# Fitting a nanobody to osmotically inducible protein C

A surface built from strands can be hard to grip: it mixes greasy and polar side chains, and buried polar groups need partners to replace the water they lose. Our target, osmotically inducible protein C from Listeriaceae, offers such a site, with a helix alongside. All structures and binding effects here are computed, not measured in a laboratory.

Target: MELVKNGKVLELVHPNGNWTLIKEEGFSPVQITVAAVAACSGYVYQTLLEKKRIELNDITIHTDYEQDQESAVHVLTKINVTFTVDLVDKSNQAKAEKAVHLVKDACPVAKSLDPSIEINEIVVFK

Starting nanobody: QVQLQESGGGLVQAGGSLRLSCATSTHISSIKFMAWFRQAPGKEREFVAVLLVQSTRRDYANSVKNRFTISRDNAKNTVYLQMNSLKPEDTAVYYCAASNRAVTLDDPESYDNWGQGTQVTVSS

Folding the sequences together gives this model.
Amino acid sequence: MELVKNGKVLELVHPNGNWTLIKEEGFSPVQITVAAVAACSGYVYQTLLEKKRIELNDITIHTDYEQDQESAVHVLTKINVTFTVDLVDKSNQAKAEKAVHLVKDACPVAKSLDPSIEINEIVVFK
Amino acid sequence: QVQLQESGGGLVQAGGSLRLSCATSTHISSIKFMAWFRQAPGKEREFVAVLLVQSTRRDYANSVKNRFTISRDNAKNTVYLQMNSLKPEDTAVYYCAASNRAVTLDDPESYDNWGQGTQVTVSS
């Protein structure tokens, strides 16, 4: 994996197109960290639902985060990952809600971060 | 069980603005979902907006997008609905709702705590 400098911007090199790692033209390093948690959580949640034989019509993910504005470094303090789920069978809603609480312990990206970072996995249904 | 009290309803001319308030009996941080629903005479209660308390996520009914804004003030334990560019079809009783369980966003039955409602009347 390679990052290259292009002017004042770092780019993550990829054959399908480089990722611009600055907020104005892409996502900042903090935002990429948050997106990595959200994506890992999304794959874990879908796998858990599949193992429980809970079929989805659709899943979308919203994520947001907080940083400590009082510190000089502005470390991440909170990451929220919200799944919007459209179940094929609405009677599975309670099982799907229970399953979301298993995501954090099964997500290697989330578990690799400082444990003081509050990570919340939230599900809502259509 | 949380108690919810709506206020700020009234009569307003079309094109006008109104802000509804929903006071909660507990800290807002102890509530996971806060929503506004409305019910016009002879119609079913319909979804207006929802706020996911732990996140920045806000959802709106298509009929109110870009006109209504749901917000909160944690210090006052209050959720707001700012209603702009009001239309006669916005006339309804507006209800605040809350849940600590996962909700189906637009299904009133998935919310387990309700206020008594506040009337909004938009004249042409």

Numbering runs sequentially along each chain. Substitutions are always in the binder, and each candidate is compared with the baseline, the best design so far.

## 1. F33T and A102Y

Problem: In CDR1, F33 packs against target I122 and V124. In CDR3, A102 meets target E97, V123 and F125. What do F33T and A102Y do?

Solution: Predicted affinity decreases, and no reliable pose emerges. Losing the ring or crowding position 102 could be responsible.

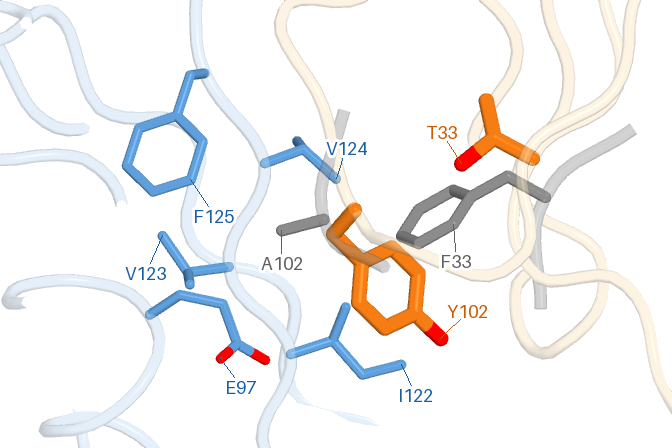
A102Y and F33T near target E97 and I122–F125, with old side chains gray, new ones orange and target residues blue. Throughout, dashed lines are the polar contacts of just the one model drawn; some don't hold up in repeat predictions, and the text doesn't count them.

## 2. S55D and V103D

Problem: In CDR2, S55 touches target N80, while V103 pairs backbones with target F125. How do S55D and V103D fare?

Solution: The predicted effect is negative, with the pose uncertain. Burying carboxylates may be costly.

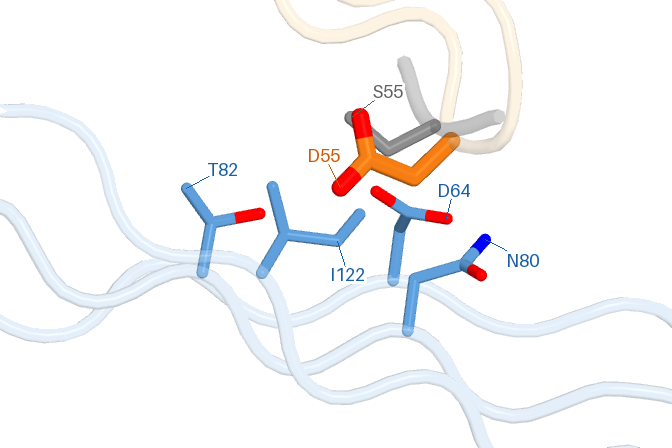
S55D, laid onto the earlier pose, near target D64 and N80.

## 3. F33V and L105W

Problem: F33 and L105 both touch target V124. What follows from F33V with L105W?

Solution: Predicted affinity falls, without a dependable pose. Extra bulk at 105 may be unable to replace the ring at 33.

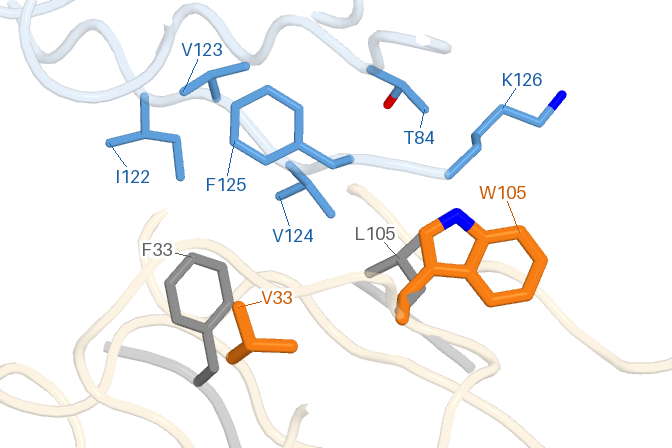
L105W and F33V beside target I122–K126.

## 4. T56K and R57W

Problem: T56 hydrogen-bonds to target D64; R57 touches target H62 and bonds to T84. What about T56K with R57W?

Solution: The predicted effect is strongly positive, and this becomes the baseline. W57 spans target H62, T82 and V124, while K56 keeps only the backbone bond and packing with D64. The broad indole probably suits this partly nonpolar patch, though the substitutions are not tested separately.

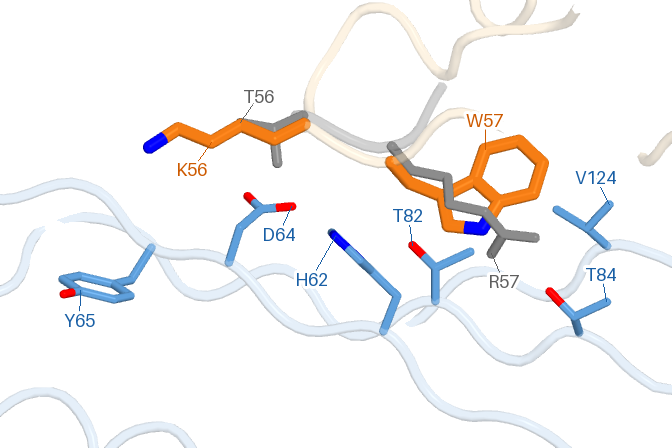
R57W and T56K with target H62, D64, T82 and V124.

## 5. L52M, K56R and A102G

Problem: L52 contacts target I122, K56 meets D64, and A102 touches E97 and F125. How do L52M, K56R and A102G compare?

Solution: Predicted affinity decreases. M52 adds target T82 and R56 bonds to the Y65 backbone, but G102 trades its packing for a backbone bond to E97. The missing methyl may outweigh those gains.

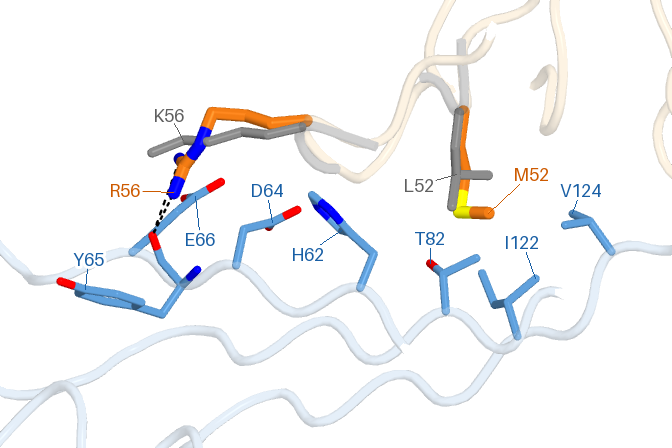
K56R and L52M near target D64, Y65, T82 and I122.

## 6. S55G, V103I and D106G

Problem: S55 rests on target N80, V103 bonds to F125, and D106 has no lasting contact. What do S55G, V103I and D106G bring?

Solution: Predicted affinity increases, and all three carry forward. I103 keeps the backbone bond and reaches target V124, while the glycines make little or no contact. Added hydrophobic packing is one plausible reason.

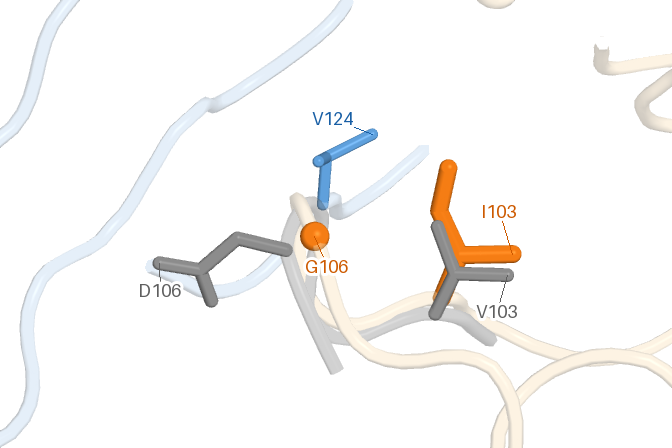
V103I and D106G with target V124.

## 7. W57Y and I103M

Problem: W57 and I103 both lie against target V124. What happens with W57Y and I103M?

Solution: Predicted affinity drops sharply. M103 retains its contacts, but Y57 misses V124, and binder A102 loses target F125. The smaller ring may cover too little.

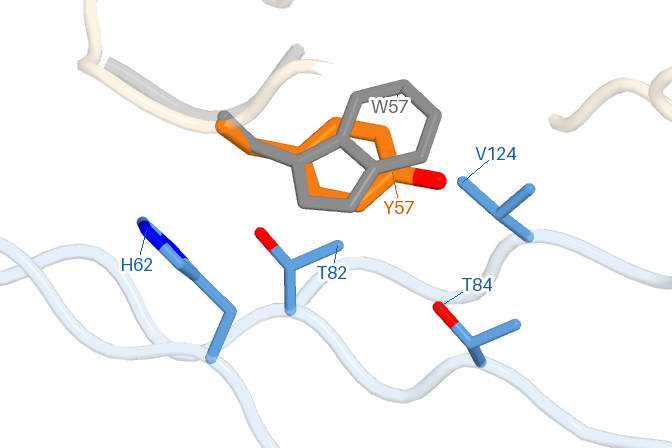
W57Y beside target H62, T82 and V124.

## 8. G55K, T104S and L105I

Problem: G55 grazes target D64 and N80, T104 bonds to Q93, and L105 touches V124. What is the effect of G55K, T104S and L105I?

Solution: It is strongly negative in the prediction. K55 reaches target N80, N120 and I122, S104 swaps Q93 for the K126 backbone, and I105 keeps leucine's contacts. Binder Q54 loses its N80 bond, so lysine may be displacing CDR2.

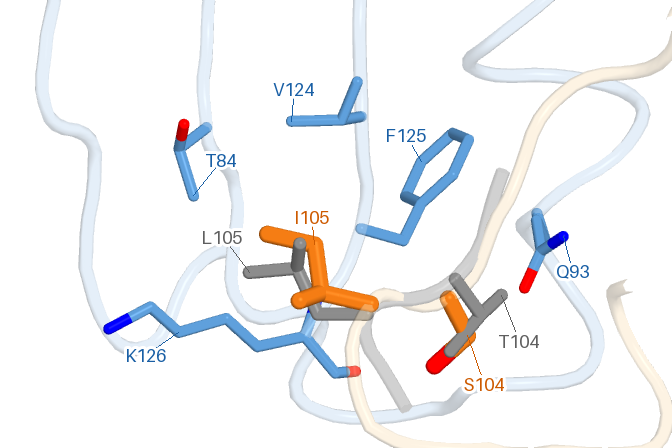
L105I and T104S near target Q93 and V124–K126.

## 9. F33D and W57V

Problem: F33 and W57 share target V124. How does the interface respond to F33D with W57V?

Solution: Predicted affinity decreases greatly, and the pose is unresolved. Two rings disappear, and a charge probably faces nonpolar surface.

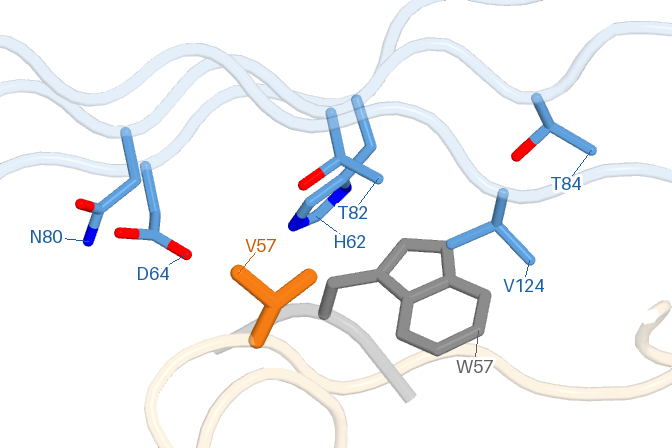
W57V with target H62, T82 and V124.

## 10. F33Y, L52F and K56P

Problem: F33 and L52 touch target I122, and K56 bonds to D64. What comes of F33Y, L52F and K56P?

Solution: The predicted effect is strongly negative. F52 keeps I122, but Y33 makes only glancing contact and P56 leaves D64 for N80. Proline lacks a backbone NH, which may explain the lost bond. A salt bridge from binder K32 to target E97 appears insufficient compensation.

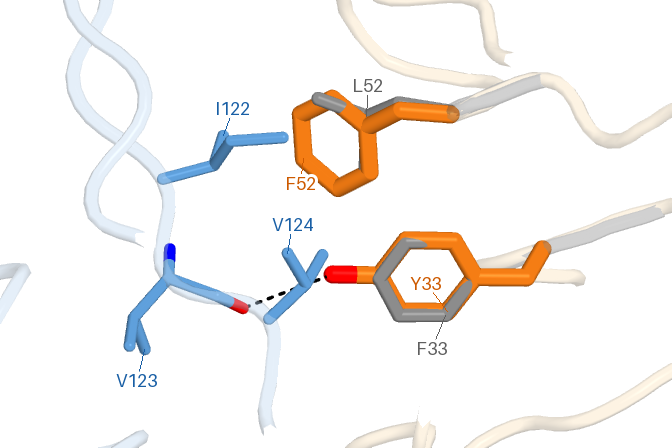
F33Y and L52F near target I122–V124, with the old binder laid onto the new pose.

## 11. Q54Y and A102N

Problem: Q54 bonds to target K78 and N80, and A102 contacts E97 and F125. Do Q54Y and A102N matter?

Solution: The predicted effect is roughly neutral, so the baseline stays. Y54 bonds to both partners through its backbone and adds target N120 and I122; N102 bonds to E97 but exchanges F125 for V123. Gains and losses may cancel.

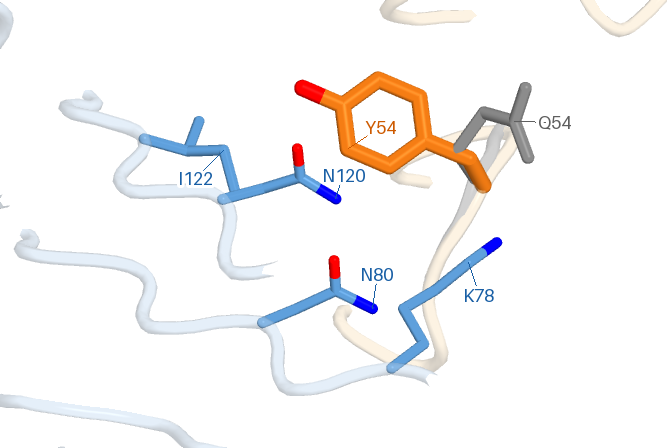
Q54Y with target K78, N80, N120 and I122.

## 12. F33W and Q54N

Problem: F33 covers target I122 and V124, while Q54's side chain reaches K78. Where do F33W and Q54N lead?

Solution: To lower predicted affinity. W33 touches the same pair, and N54 holds K78 and N80 through its backbone. These similar contacts leave the decline unexplained.

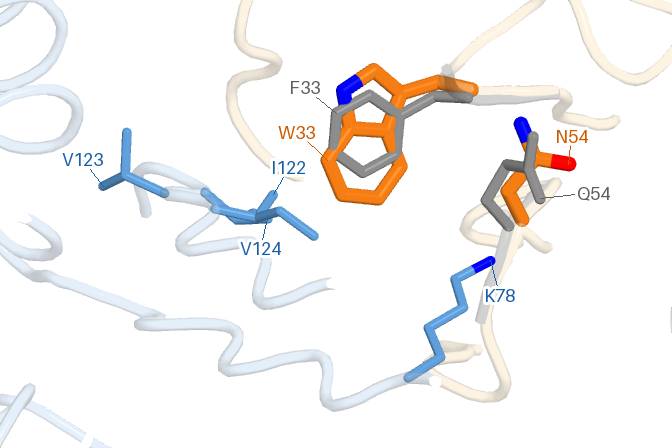
F33W and Q54N near target K78, I122 and V124.

## 13. F33K and L52D

Problem: F33 and L52 flank target I122. What do F33K and L52D change?

Solution: Predicted affinity falls steeply, leaving no trustworthy pose. Charges probably pay to shed water here without finding target partners.

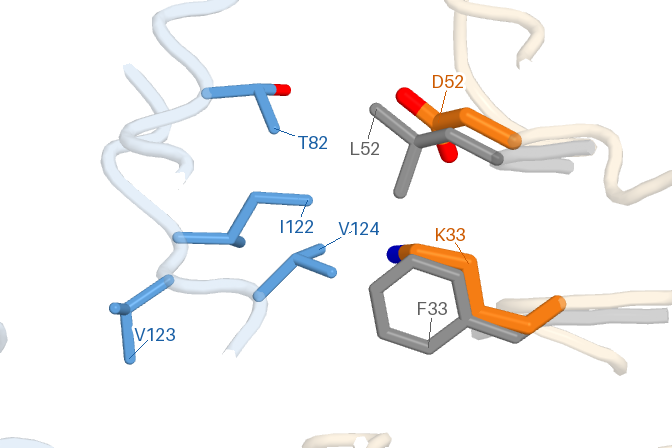
F33K and L52D beside target I122 and V124.

## 14. K56T and W57L

Problem: K56 meets target D64, and W57 spans H62, T82 and V124. How do K56T and W57L perform?

Solution: The predicted effect is negative. T56 hydrogen-bonds to H62 and D64, and L57 gains a backbone bond to H62. Like tyrosine, however, leucine misses V124, suggesting that reach matters.

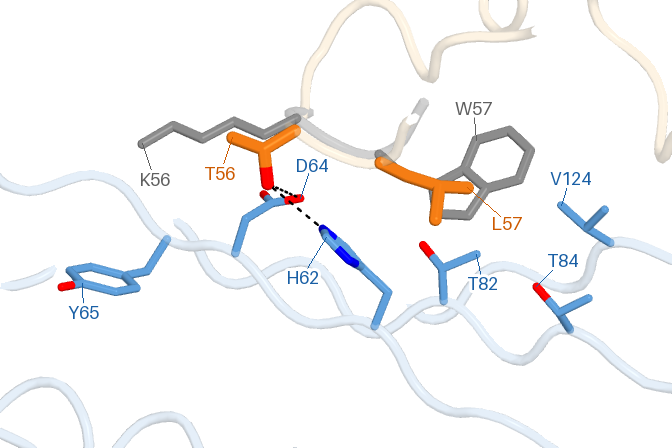
W57L and K56T with target H62, D64, T82 and V124.

## 15. K56N, R101H and T104Y

Problem: K56 contacts target D64, R101 brushes E97, and T104 meets Q93 and F125. What results from K56N, R101H and T104Y?

Solution: A large decrease in predicted affinity. N56 and Y104 keep the old contacts, and Y104 adds target K90. H101 loses touch and binder A102 loses its E97 bond, but the contacts hardly explain so large a fall.

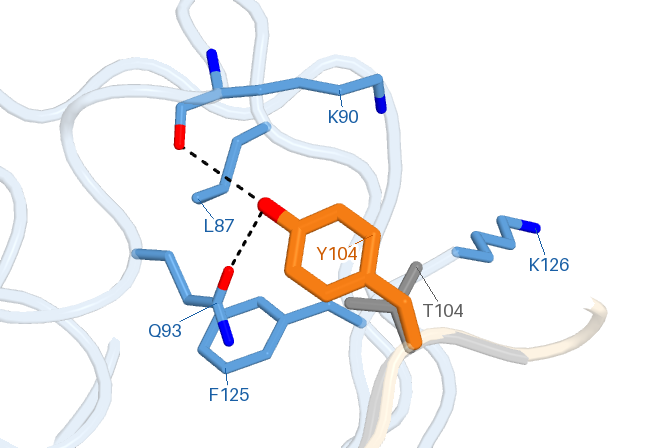
T104Y near target K90, Q93 and F125.

## 16. K32V, G55T and K56Y

Problem: K32 touches target I122, G55 skims N80, and K56 holds D64. What about K32V, G55T and K56Y?

Solution: Predicted affinity decreases. T55 packs against N80 and Y56 adds a bond to target E66, but V32 and F33 both lose I122. Uncovering that hydrophobic residue may cost more than the additions return.

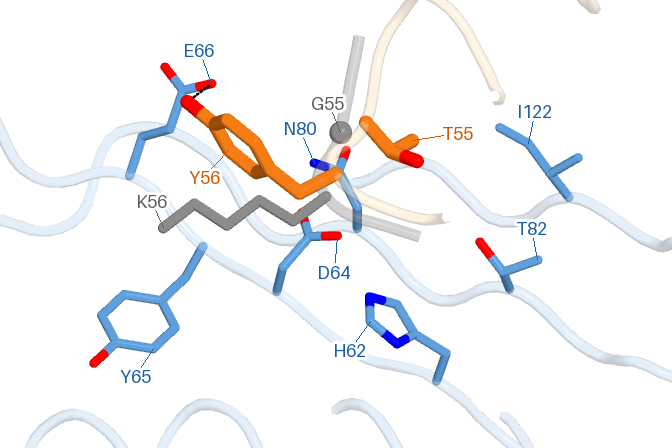
K56Y and G55T with target D64, E66 and N80.

## 17. K56T and L105I

Problem: K56 bonds to target D64 through its backbone, and L105 meets V124 and F125. How do K56T and L105I fare together?

Solution: The predicted effect is positive, and both are kept. T56 adds side-chain bonds to target H62 and D64, W57 gains bonds to H62 and T84, and I105 preserves leucine's contacts. This network may outweigh contacts lost by binder F33 and A102. Both substitutions appeared in weaker candidates, so their companions probably mattered.

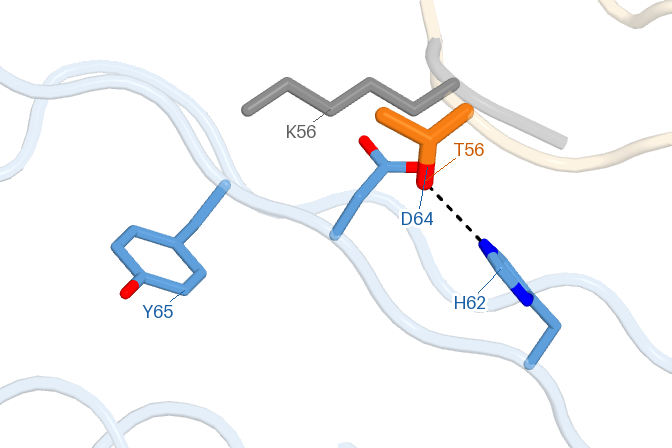
K56T beside target H62, D64 and Y65.

## What this target wants

Candidate 17 is the best overall, with a confidently modelled interface and predicted affinity far above the start. It carries S55G, R57W, V103I, L105I and D106G.

Final nanobody: QVQLQESGGGLVQAGGSLRLSCATSTHISSIKFMAWFRQAPGKEREFVAVLLVQGTWRDYANSVKNRFTISRDNAKNTVYLQMNSLKPEDTAVYYCAASNRAITIGDPESYDNWGQGTQVTVSS

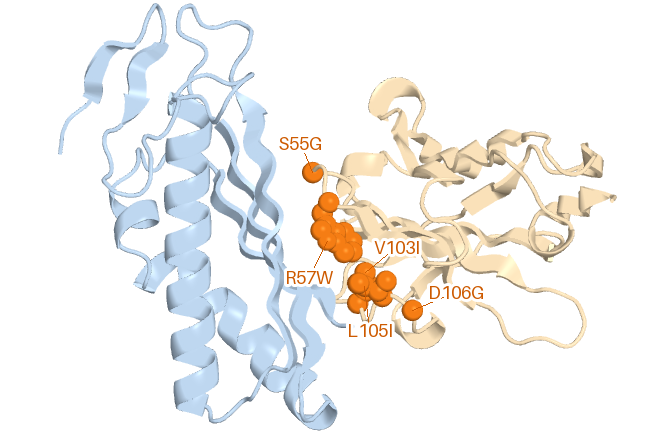
The final complex, target pale blue and binder pale orange, with side chains that differ from the start as orange spheres.

The predictions favor hydrophobic cover of target V124 by binder F33, W57, I103 and I105, and of I122 by K32 and L52. Around it, they favor backbone bonds from 103 and 105 to target F125 and from 54 to K78 and N80, with threonines at 56 for H62 and D64 and at 104 for Q93. Small residues remain at 55 and 102.

They disfavor replacing F33, shrinking W57, putting proline at 56, or introducing charge at 52, 55 or 103. Every candidate changes several residues, so each single-position preference remains an inference.